Mutating an antibody Fv against NrdH-redoxin

Our target is NrdH-redoxin from Desulfosporosinus: MKHEVIMYTLPLCPYCARAKRFLSSKGILFTEKNILFPGHFKEMRKVTDQIGVPITVVGERILTRFSSAEYEEVFQSK

We start from this Fv, its heavy chain (HC) and light chain (LC) each numbered sequentially: VH: EVKLVESGGDLVKPGGSLKLSCAASGFTFSEYFMSWVRQTPDKRLEWVATIYDDGGTTYYPDSVKGRFTISRDNAKNTLYLQIDSLKSEDTAIYFCARNLNVEGMDYWGQGTSVTVSS VL: DIVMTQSPATLSVTPGDRVSLSCRASQTIYFLVHWYQQKSHESPRLLIKFASFRASGIPSRFSGSGSGSDFTLSINSVEPEDVGVYYCQNALSGTITFGGGTKLEIK

A model of the two together, with the target as the first chain:
Amino acid sequence: MKHEVIMYTLPLCPYCARAKRFLSSKGILFTEKNILFPGHFKEMRKVTDQIGVPITVVGERILTRFSSAEYEEVFQSK
Amino acid sequence: EVKLVESGGDLVKPGGSLKLSCAASGFTFSEYFMSWVRQTPDKRLEWVATIYDDGGTTYYPDSVKGRFTISRDNAKNTLYLQIDSLKSEDTAIYFCARNLNVEGMDYWGQGTSVTVSS
Amino acid sequence: DIVMTQSPATLSVTPGDRVSLSCRASQTIYFLVHWYQQKSHESPRLLIKFASFRASGIPSRFSGSGSGSDFTLSINSVEPEDVGVYYCQNALSGTITFGGGTKLEIK
């Protein structure tokens, strides 16, 4: 079963760049939403009380900042 | 519990050098960016250095570039600041801080005092 | 560099007052501003992130607002423990800049 992957980001965000590189390296498609756009920021706020970036939403999981261990755990079977 | 403890502040003469240390505990130090921020006697805050978690990427404001060197030893959970060619305007309390990049600096140490005086 | 200008330099208030502290950026920084509180003899403490979001453990009497280049920190009922200096920080660029601070004191 496939879950849509959405990542909320800001420009000049090294953790965001690392998270994107991780997903790309595993061939995982995702939608990037830059929260400088007000609609994307409001959408992010409806999904989580967390406000730092990156925020990666996959199914019911919400990943904050980048931890390679946490991302490996969540995406290892994909 | 996140803890940051600076040390190495001293009274030094202009032209001298000093190396500050910051011992980190309570988090995975090697996964975080770190910064030094100083507070001058007039209470203004001035950022003076940032180092990425990889230890190789560093940034400085123009006011200290070439004189200040930030470094880290991830095996020892320690951040450093080498301050060379000290000037009277370098007199300040020096804080180390955990830098979440776009989210700000969420934990600060107690600071270490550097005084540059003839 | 983005210059952050705070006003007033000093604010003298009575406990229970509602107060507002101003921070202006030299260019638009969207909502990318942080606020710090520093009490006497302490290190700075992250107070408000991204203009309006309280950091963990911050009392609800603190709030932030604004976007673009004009930002406000509000305390809706000042308590004696709020005495200290408040700093805003530009969060847009890789060069970190702080405002000059606003000292909050009790009359």
């Amino acid at each position: 079963m496939k879950h849509e992957v959405i990542m909320y980001t800001l420009p000049l965000c090294p953790y965001c760049a690392r998270a994107k590189r991780f997903l790309s390296s595993k061939g995982i498609l995702f939608t990037e939403k830059n929260i400088l756009f007000p609609g994307h920021f409001k959408e992010m706020r409806k999904v989580t009380d967390q406000i730092g970036v990156p925020i990666t939403v996959v199914g019911e999981r919400i990943l904050t900042r980048f931890s390679s261990a946490e991302y490996e755990e969540v995406f290892q079977s994909k | 519990e996140v803890k940051l403890v600076e040390s190495g502040g001293d009274l030094v003469k202009p032209g001298g050098s000093l190396k500050l240390s910051c011992a980190a505990s309570g988090f995975t130090f090697s996964e975080y960016f770190m910064s030094w921020v100083r507070q001058t006697p007039d209470k203004r805050l001035e950022w003076v250095a940032t180092i990425y978690d990889d230890g190789g990427t560093t940034y400085y404001p123009d006011s200290v570039k070439g004189r200040f060197t930030i470094s880290r030893d991830n095996a020892k959970n320690t951040l450093y600041l080498q301050i060379d060619s000290l000037k009277s305007e370098d007199t300040a309390i020096y804080f180390c801080a955990r830098n979440l990049n776009v989210e700000g600096m969420d934990y600060w140490g107690q600071g270490t005092s550097v005084t540059v005086s003839s | 560099d983005i210059v952050m200008t705070q006003s007033p330099a000093t604010l003298s208030v009575t406990p229970g007052d509602r107060v507002s502290l101003s921070c202006r950026a030299s260019q638009t920084i969207y909502f990318l501003v942080h606020w710090y509180q520093q009490k006497s003899h302490e290190s700075p403490r992250l107070l408000i992130k991204f203009a309006s979001f309280r950091a963990s453990g911050i009392p609800s009497r603190f709030s932030g607002s604004g976007s673009g280049s004009d930002f406000t920190l509000s305390i809706n009922s000042v308590e004696p423990e709020d005495v200290g200096v408040y700093y805003c920080q530009n969060a847009l660029s890789g060069t970190i800049t702080f405002g000059g601070g606003t000292k909050l004191e009790i009359k």

All the structures and binding effects we discuss are computed predictions, and none is an experimental measurement.

1. The binder bearing valine in place of LC Phe50 is predicted to engage the target less tightly than the working design, which for now is our starting Fv. In CDR-L2, the phenylalanine rests against Leu10 and Ile51 of the target. With valine, the complex has no reliable placement, so we cannot say what the new residue touches. Valine is still hydrophobic, but probably too short to reach both partners. We keep the phenylalanine.

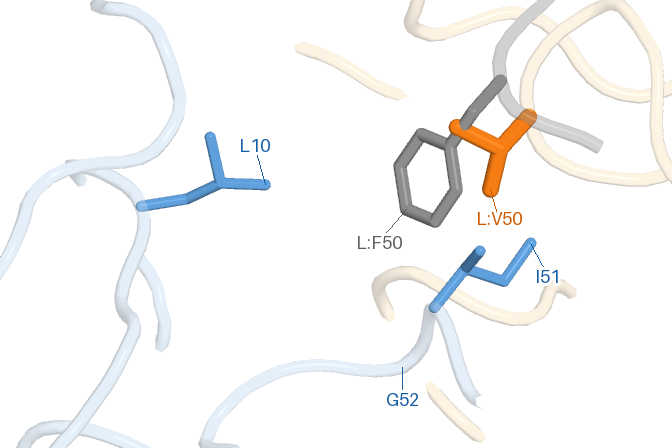
Valine in place of LC Phe50 near target Leu10, Ile51 and Gly52, with the old side chain gray, the new one orange and target residues blue. In every panel, a dashed line is a polar contact in that particular model; the text follows the consensus of the predictions, so the two can differ.

2. Provided phenylalanine replaces LC Lys49, the binder's hold on the target is expected to loosen. This framework lysine, just before CDR-L2, lies against target Ile51, and the variant's binding arrangement is uncertain. A ring might seem a natural partner for isoleucine, but lysine has a hydrocarbon stretch of its own and can bend to fit. Perhaps the rigid ring cannot. Lysine stays.

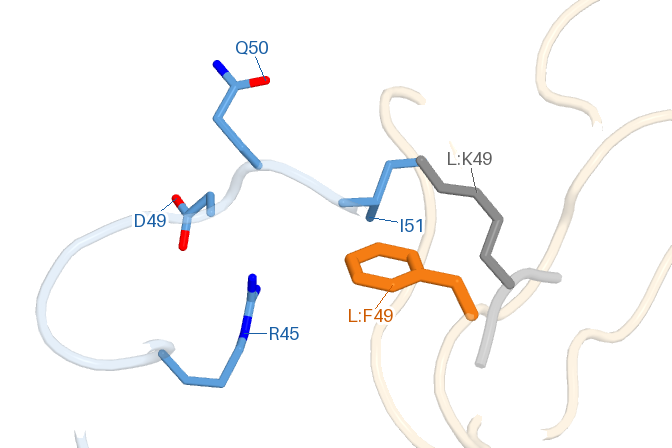
Phenylalanine in place of LC Lys49, with target Arg45, Asp49, Gln50 and Ile51.

3. With isoleucine in place of HC Tyr52, the predicted interaction with the target is essentially unaffected. The CDR-H2 tyrosine sits against Pro14, in a target helix. Isoleucine only grazes target Arg18, and HC Asn101 also loses its contact with Pro14. We might expect a cost, and the contacts do not explain its absence. With nothing gained, we retain tyrosine.

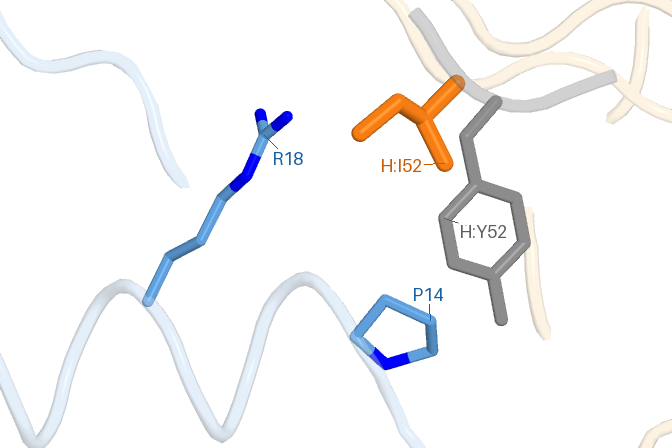
Isoleucine in place of HC Tyr52, with target Pro14 and Arg18.

4. Versus the working design, the candidate with aspartate in place of HC Asn101 is predicted to bind about equally well. The asparagine, in CDR-H3, leans on target Pro14, while aspartate leans on both Pro14 and Tyr15. These side chains are almost the same size and shape, and the added charge finds no salt bridge, which may be why so little changes. We leave this mutation behind.

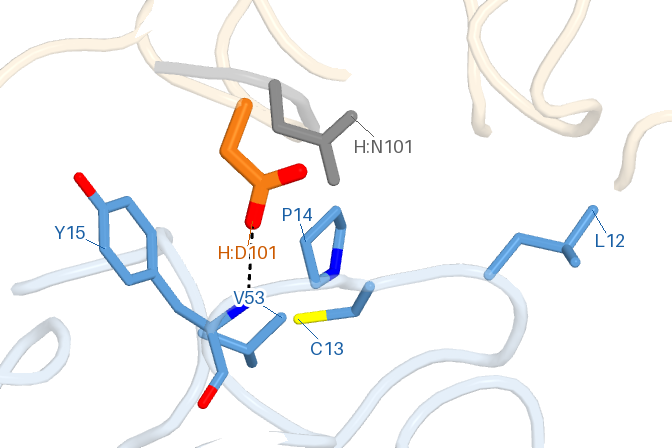
Aspartate in place of HC Asn101, with target Leu12, Cys13, Pro14, Tyr15 and Val53.

5. The binder bearing lysine in place of LC Leu32 engages the target far less tightly than the working design in the prediction. This CDR-L1 leucine nestles against Leu10 and Leu36 in the target's loops, and with lysine no dependable complex emerges. A likely reason is that we are putting a charge among hydrocarbon side chains, which cannot make up for the water it must shed. We keep leucine.

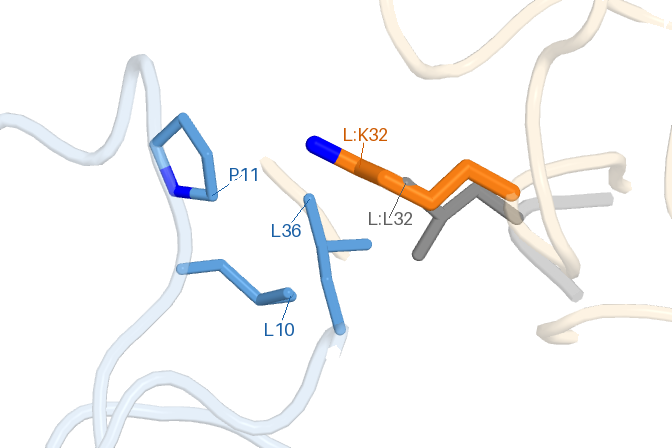
Lysine in place of LC Leu32, with target Leu10, Pro11 and Leu36.

6. With phenylalanine in place of HC Tyr32, the binder's grip is expected to stay about the same. The tyrosine, in CDR-H1, lies along target Arg65, whereas phenylalanine only brushes Arg65 and Tyr15. The mutation removes the hydroxyl and keeps the ring, so we infer that the hydroxyl contributes little here. The working design is unchanged.

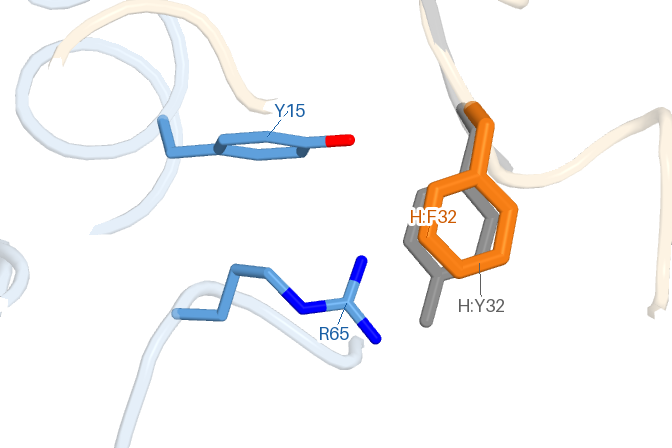
Phenylalanine in place of HC Tyr32, with target Tyr15 and Arg65.

7. When phenylalanine takes the place of LC Leu92, the predicted interaction with the target benefits. At this CDR-L3 position, both the old and new side chains only skim target Leu12. The visible gain is on the other chain, where the backbone of HC Glu31 forms a hydrogen bond to target Arg65. The larger ring may subtly alter how the Fv sits, but the local contacts do not explain the improvement. This candidate becomes our working design.

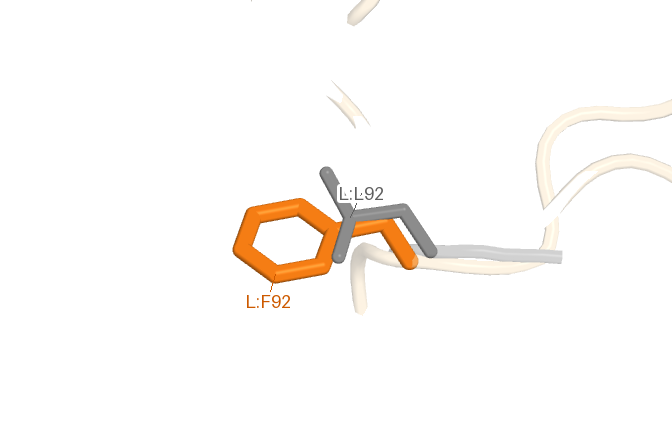
Phenylalanine in place of LC Leu92, with no target residue near enough to be drawn.

8. Versus this new working design, threonine in place of LC Gly94 gives about the same predicted binding. The glycine, also in CDR-L3, has only a glancing contact with target Leu12, and threonine makes no lasting contact with the target. Elsewhere, LC Phe53 comes to rest on target Arg45. Position 94 seems peripheral enough to tolerate a small side chain, and we stay with glycine.

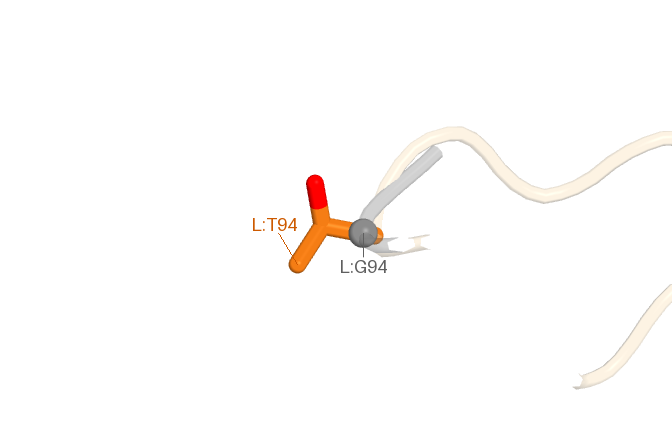
Threonine in place of LC Gly94, with no target residue within drawing range.

9. The binder bearing tyrosine in place of HC Glu103 is predicted to engage the target far less tightly than the working design. The CDR-H3 glutamate lies against Gly52 in a target loop, while the variant cannot be placed with any certainty. Glycine has no side chain, so this contact is directly with the target's backbone. A bulky ring may fit badly there, and the lost negative charge may matter too. We reject the mutation.

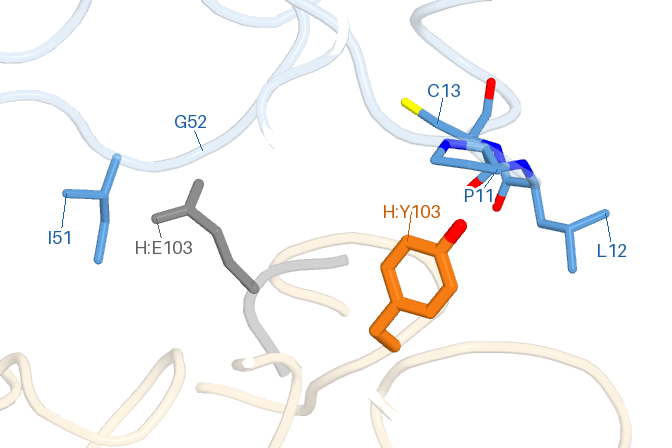
Tyrosine in place of HC Glu103, laid onto the earlier design's pose, with target Pro11, Leu12, Cys13, Ile51 and Gly52.

10. Provided threonine stands in place of HC Glu103, the binder's hold is expected to loosen greatly. Again we give up the glutamate that meets target Gly52, and again the arrangement of the complex is in doubt. Threonine is small, so bulk alone cannot account for both results. Both replacements lack an acidic group on a flexible arm, which suggests that charge, reach or both are needed. Glutamate stays.

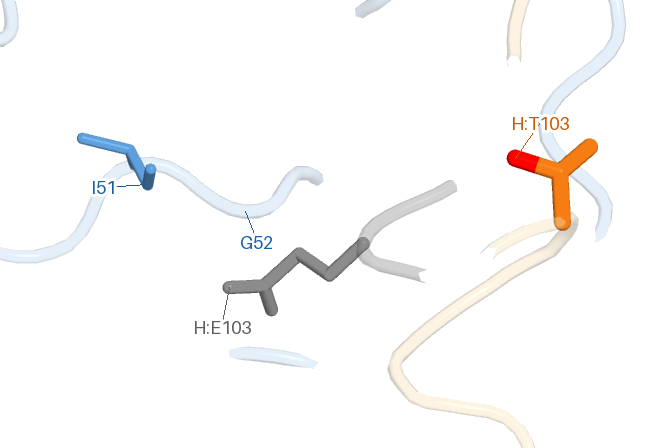
Threonine in place of HC Glu103, superposed on the earlier design's pose, with target Ile51 and Gly52.

11. With threonine in place of LC Ser93, the computed interaction is largely unaffected. Both residues make only faint contact with target Leu12 from CDR-L3, and the contact between LC Phe53 and target Arg45 appears here too. Threonine keeps the hydroxyl and adds a methyl group, which apparently finds little to do at this edge of the interface. We keep serine.

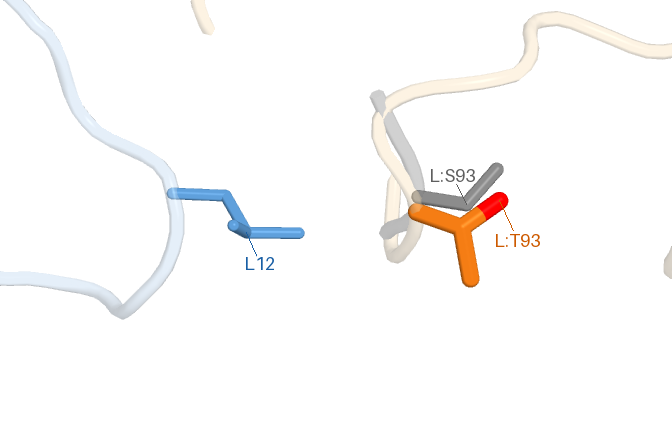
Threonine in place of LC Ser93, beside target Leu12.

12. Versus the working design, the candidate with tryptophan in place of LC Tyr30 is predicted to bind worse. Either ring in this CDR-L1 position rests on target Leu36, so the differences lie farther away. HC Glu31 loses its salt bridge and backbone hydrogen bond to target Arg65, while HC Glu103 gains a salt bridge to that arginine. The larger ring may nudge the whole Fv into a less favorable position. We retain tyrosine.

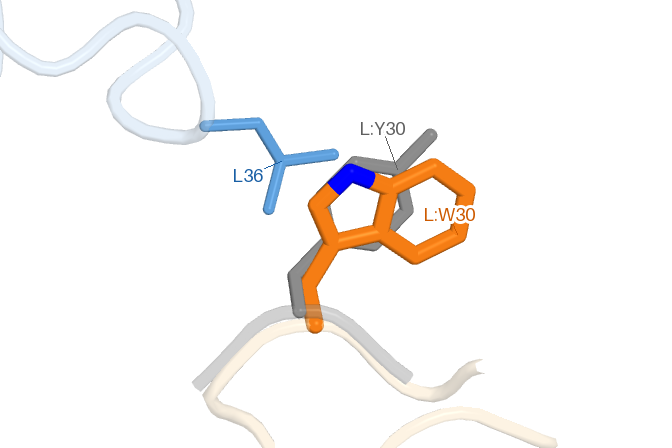
Tryptophan in place of LC Tyr30, beside target Leu36.

13. The binder bearing arginine in place of HC Phe33 is modelled as engaging the target much less tightly than the working design. This CDR-H1 ring lies against Pro14, Tyr15 and Arg18 of the target helix, and the arginine variant yields no trustworthy placement. We probably pay both for losing a flat hydrophobic surface and for bringing a positive charge close to target Arg18. Phenylalanine stays.

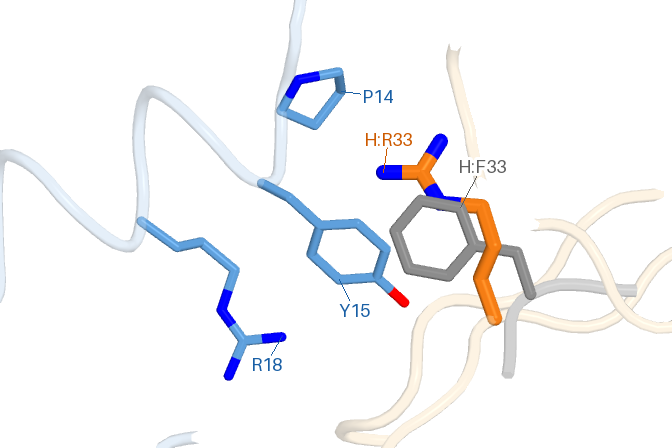
Arginine in place of HC Phe33, with target Pro14, Tyr15 and Arg18.

14. With glycine in place of HC Asn101, the binder's hold is predicted to tighten greatly. In the working design, the asparagine presses against target Pro14 and Tyr15, which glycine only grazes. Around it, the hydrogen bonds reorganize. The backbone of HC Phe33 now bonds to target Tyr15, and HC Tyr52 bonds to the backbone of target Pro14. HC Glu31 gives up its backbone bonds to target Tyr15 and Arg65, along with its salt bridge to Arg65, and bonds to target Ser67 instead. Recall that aspartate, similar in size to asparagine, changed little. Removing the side chain may let the target helix settle closer, or free CDR-H3 to bend differently. We carry glycine forward, together with LC Phe92.

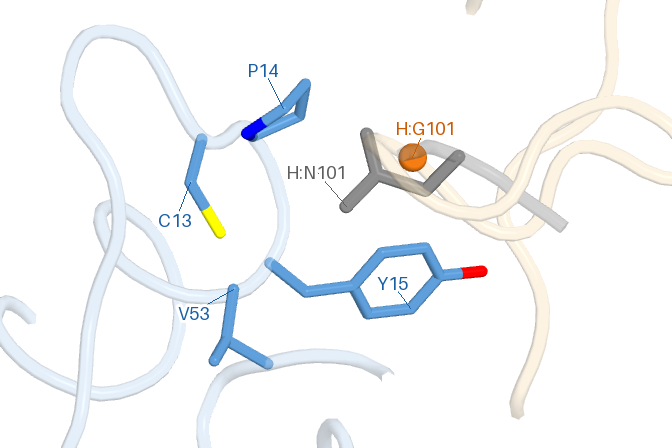
Glycine in place of HC Asn101, with target Cys13, Pro14, Tyr15 and Val53.

15. With aspartate in place of HC Glu103, the predicted interaction suffers. In our updated working design, glutamate both lies against target Gly52 and forms a salt bridge with target Arg65. Aspartate keeps the Gly52 contact, but trades the bridge for a hydrogen bond to the backbone of target Val53. HC Glu31 gains contact with target Ser67, and HC Tyr32 meets and hydrogen bonds to Arg65. Meanwhile, HC Phe33 and Tyr52 slip off target Arg18, and Tyr52 loses its bond to the target's Pro14 backbone. The penalty is milder than with tyrosine or threonine, though those were tried in an earlier design. We infer that the charge helps and that glutamate's extra length matters too, and we keep glutamate.

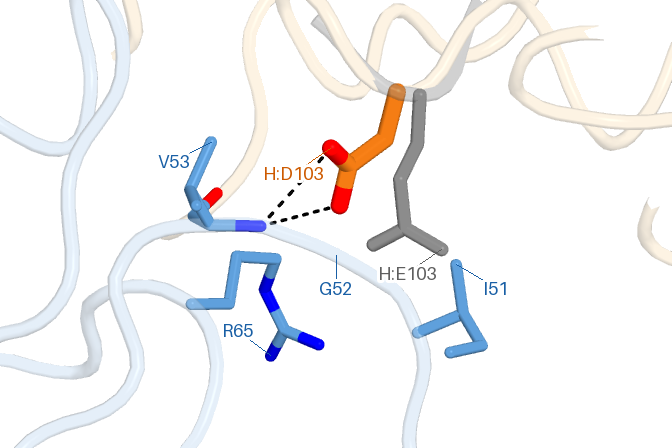
Aspartate in place of HC Glu103, with target Ile51, Gly52, Val53 and Arg65.

16. Versus the working design, methionine in place of HC Leu100 is expected to bind about equally well. Both hydrophobic side chains lie against target Arg65 from CDR-H3. HC Tyr32 gains contact with that arginine and HC Glu31 with target Ser67, while HC Glu103 loses its salt bridge. These changes may offset one another, and they caution us against explaining glutamate's value by that bridge alone. We keep leucine.

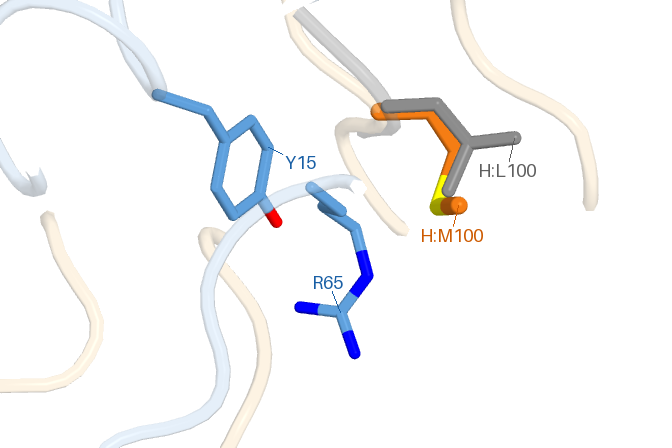
Methionine in place of HC Leu100, with target Tyr15 and Arg65.

Our best design overall is therefore candidate 14, with phenylalanine in place of LC Leu92 and glycine in place of HC Asn101. It is predicted to bind far better than the starting Fv, and its interface is modelled with confidence.

Here is its sequence: VH: EVKLVESGGDLVKPGGSLKLSCAASGFTFSEYFMSWVRQTPDKRLEWVATIYDDGGTTYYPDSVKGRFTISRDNAKNTLYLQIDSLKSEDTAIYFCARNLGVEGMDYWGQGTSVTVSS VL: DIVMTQSPATLSVTPGDRVSLSCRASQTIYFLVHWYQQKSHESPRLLIKFASFRASGIPSRFSGSGSGSDFTLSINSVEPEDVGVYYCQNAFSGTITFGGGTKLEIK

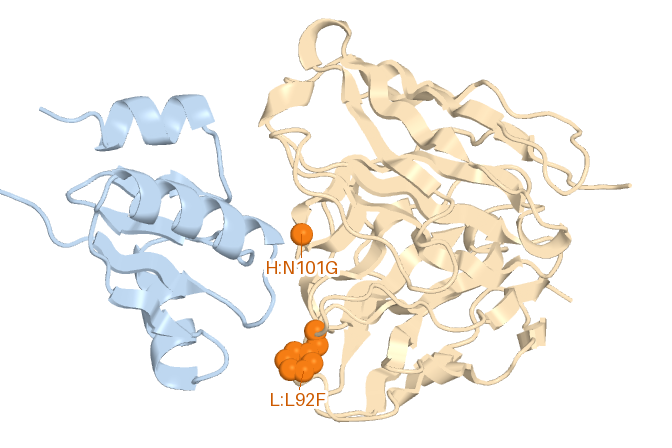
The whole final complex, with the target pale blue, the binder pale orange and the side chains that differ from the start as orange spheres.

So what does this target want from a binder? Along its helix, the predictions favor an aromatic ring at HC 33, against Pro14, Tyr15 and Arg18, and glycine at HC 101, where leaving room appears more useful than making contact. The final model also pairs HC Asp53 and Asp54 with target Arg18 and Arg21, respectively, although we have not varied those acids. At HC 103, by target Gly52 and Arg65, glutamate is favored over every replacement tried, and at HC 100 either leucine or methionine serves.

On the target's loops, the predictions favor well-fitted hydrophobic contacts: LC Leu32 against Leu10, LC Phe50 against Ile51 and Gly52, and LC Tyr30 against Leu36. They also favor phenylalanine at LC 92, which rests on target Pro11 in the final model, while the small changes tried at LC 93 and 94 make little difference. They argue against positive charges at LC 32 or HC 33, against shrinking LC Phe50, and against adding ring bulk at LC 30 or LC 49.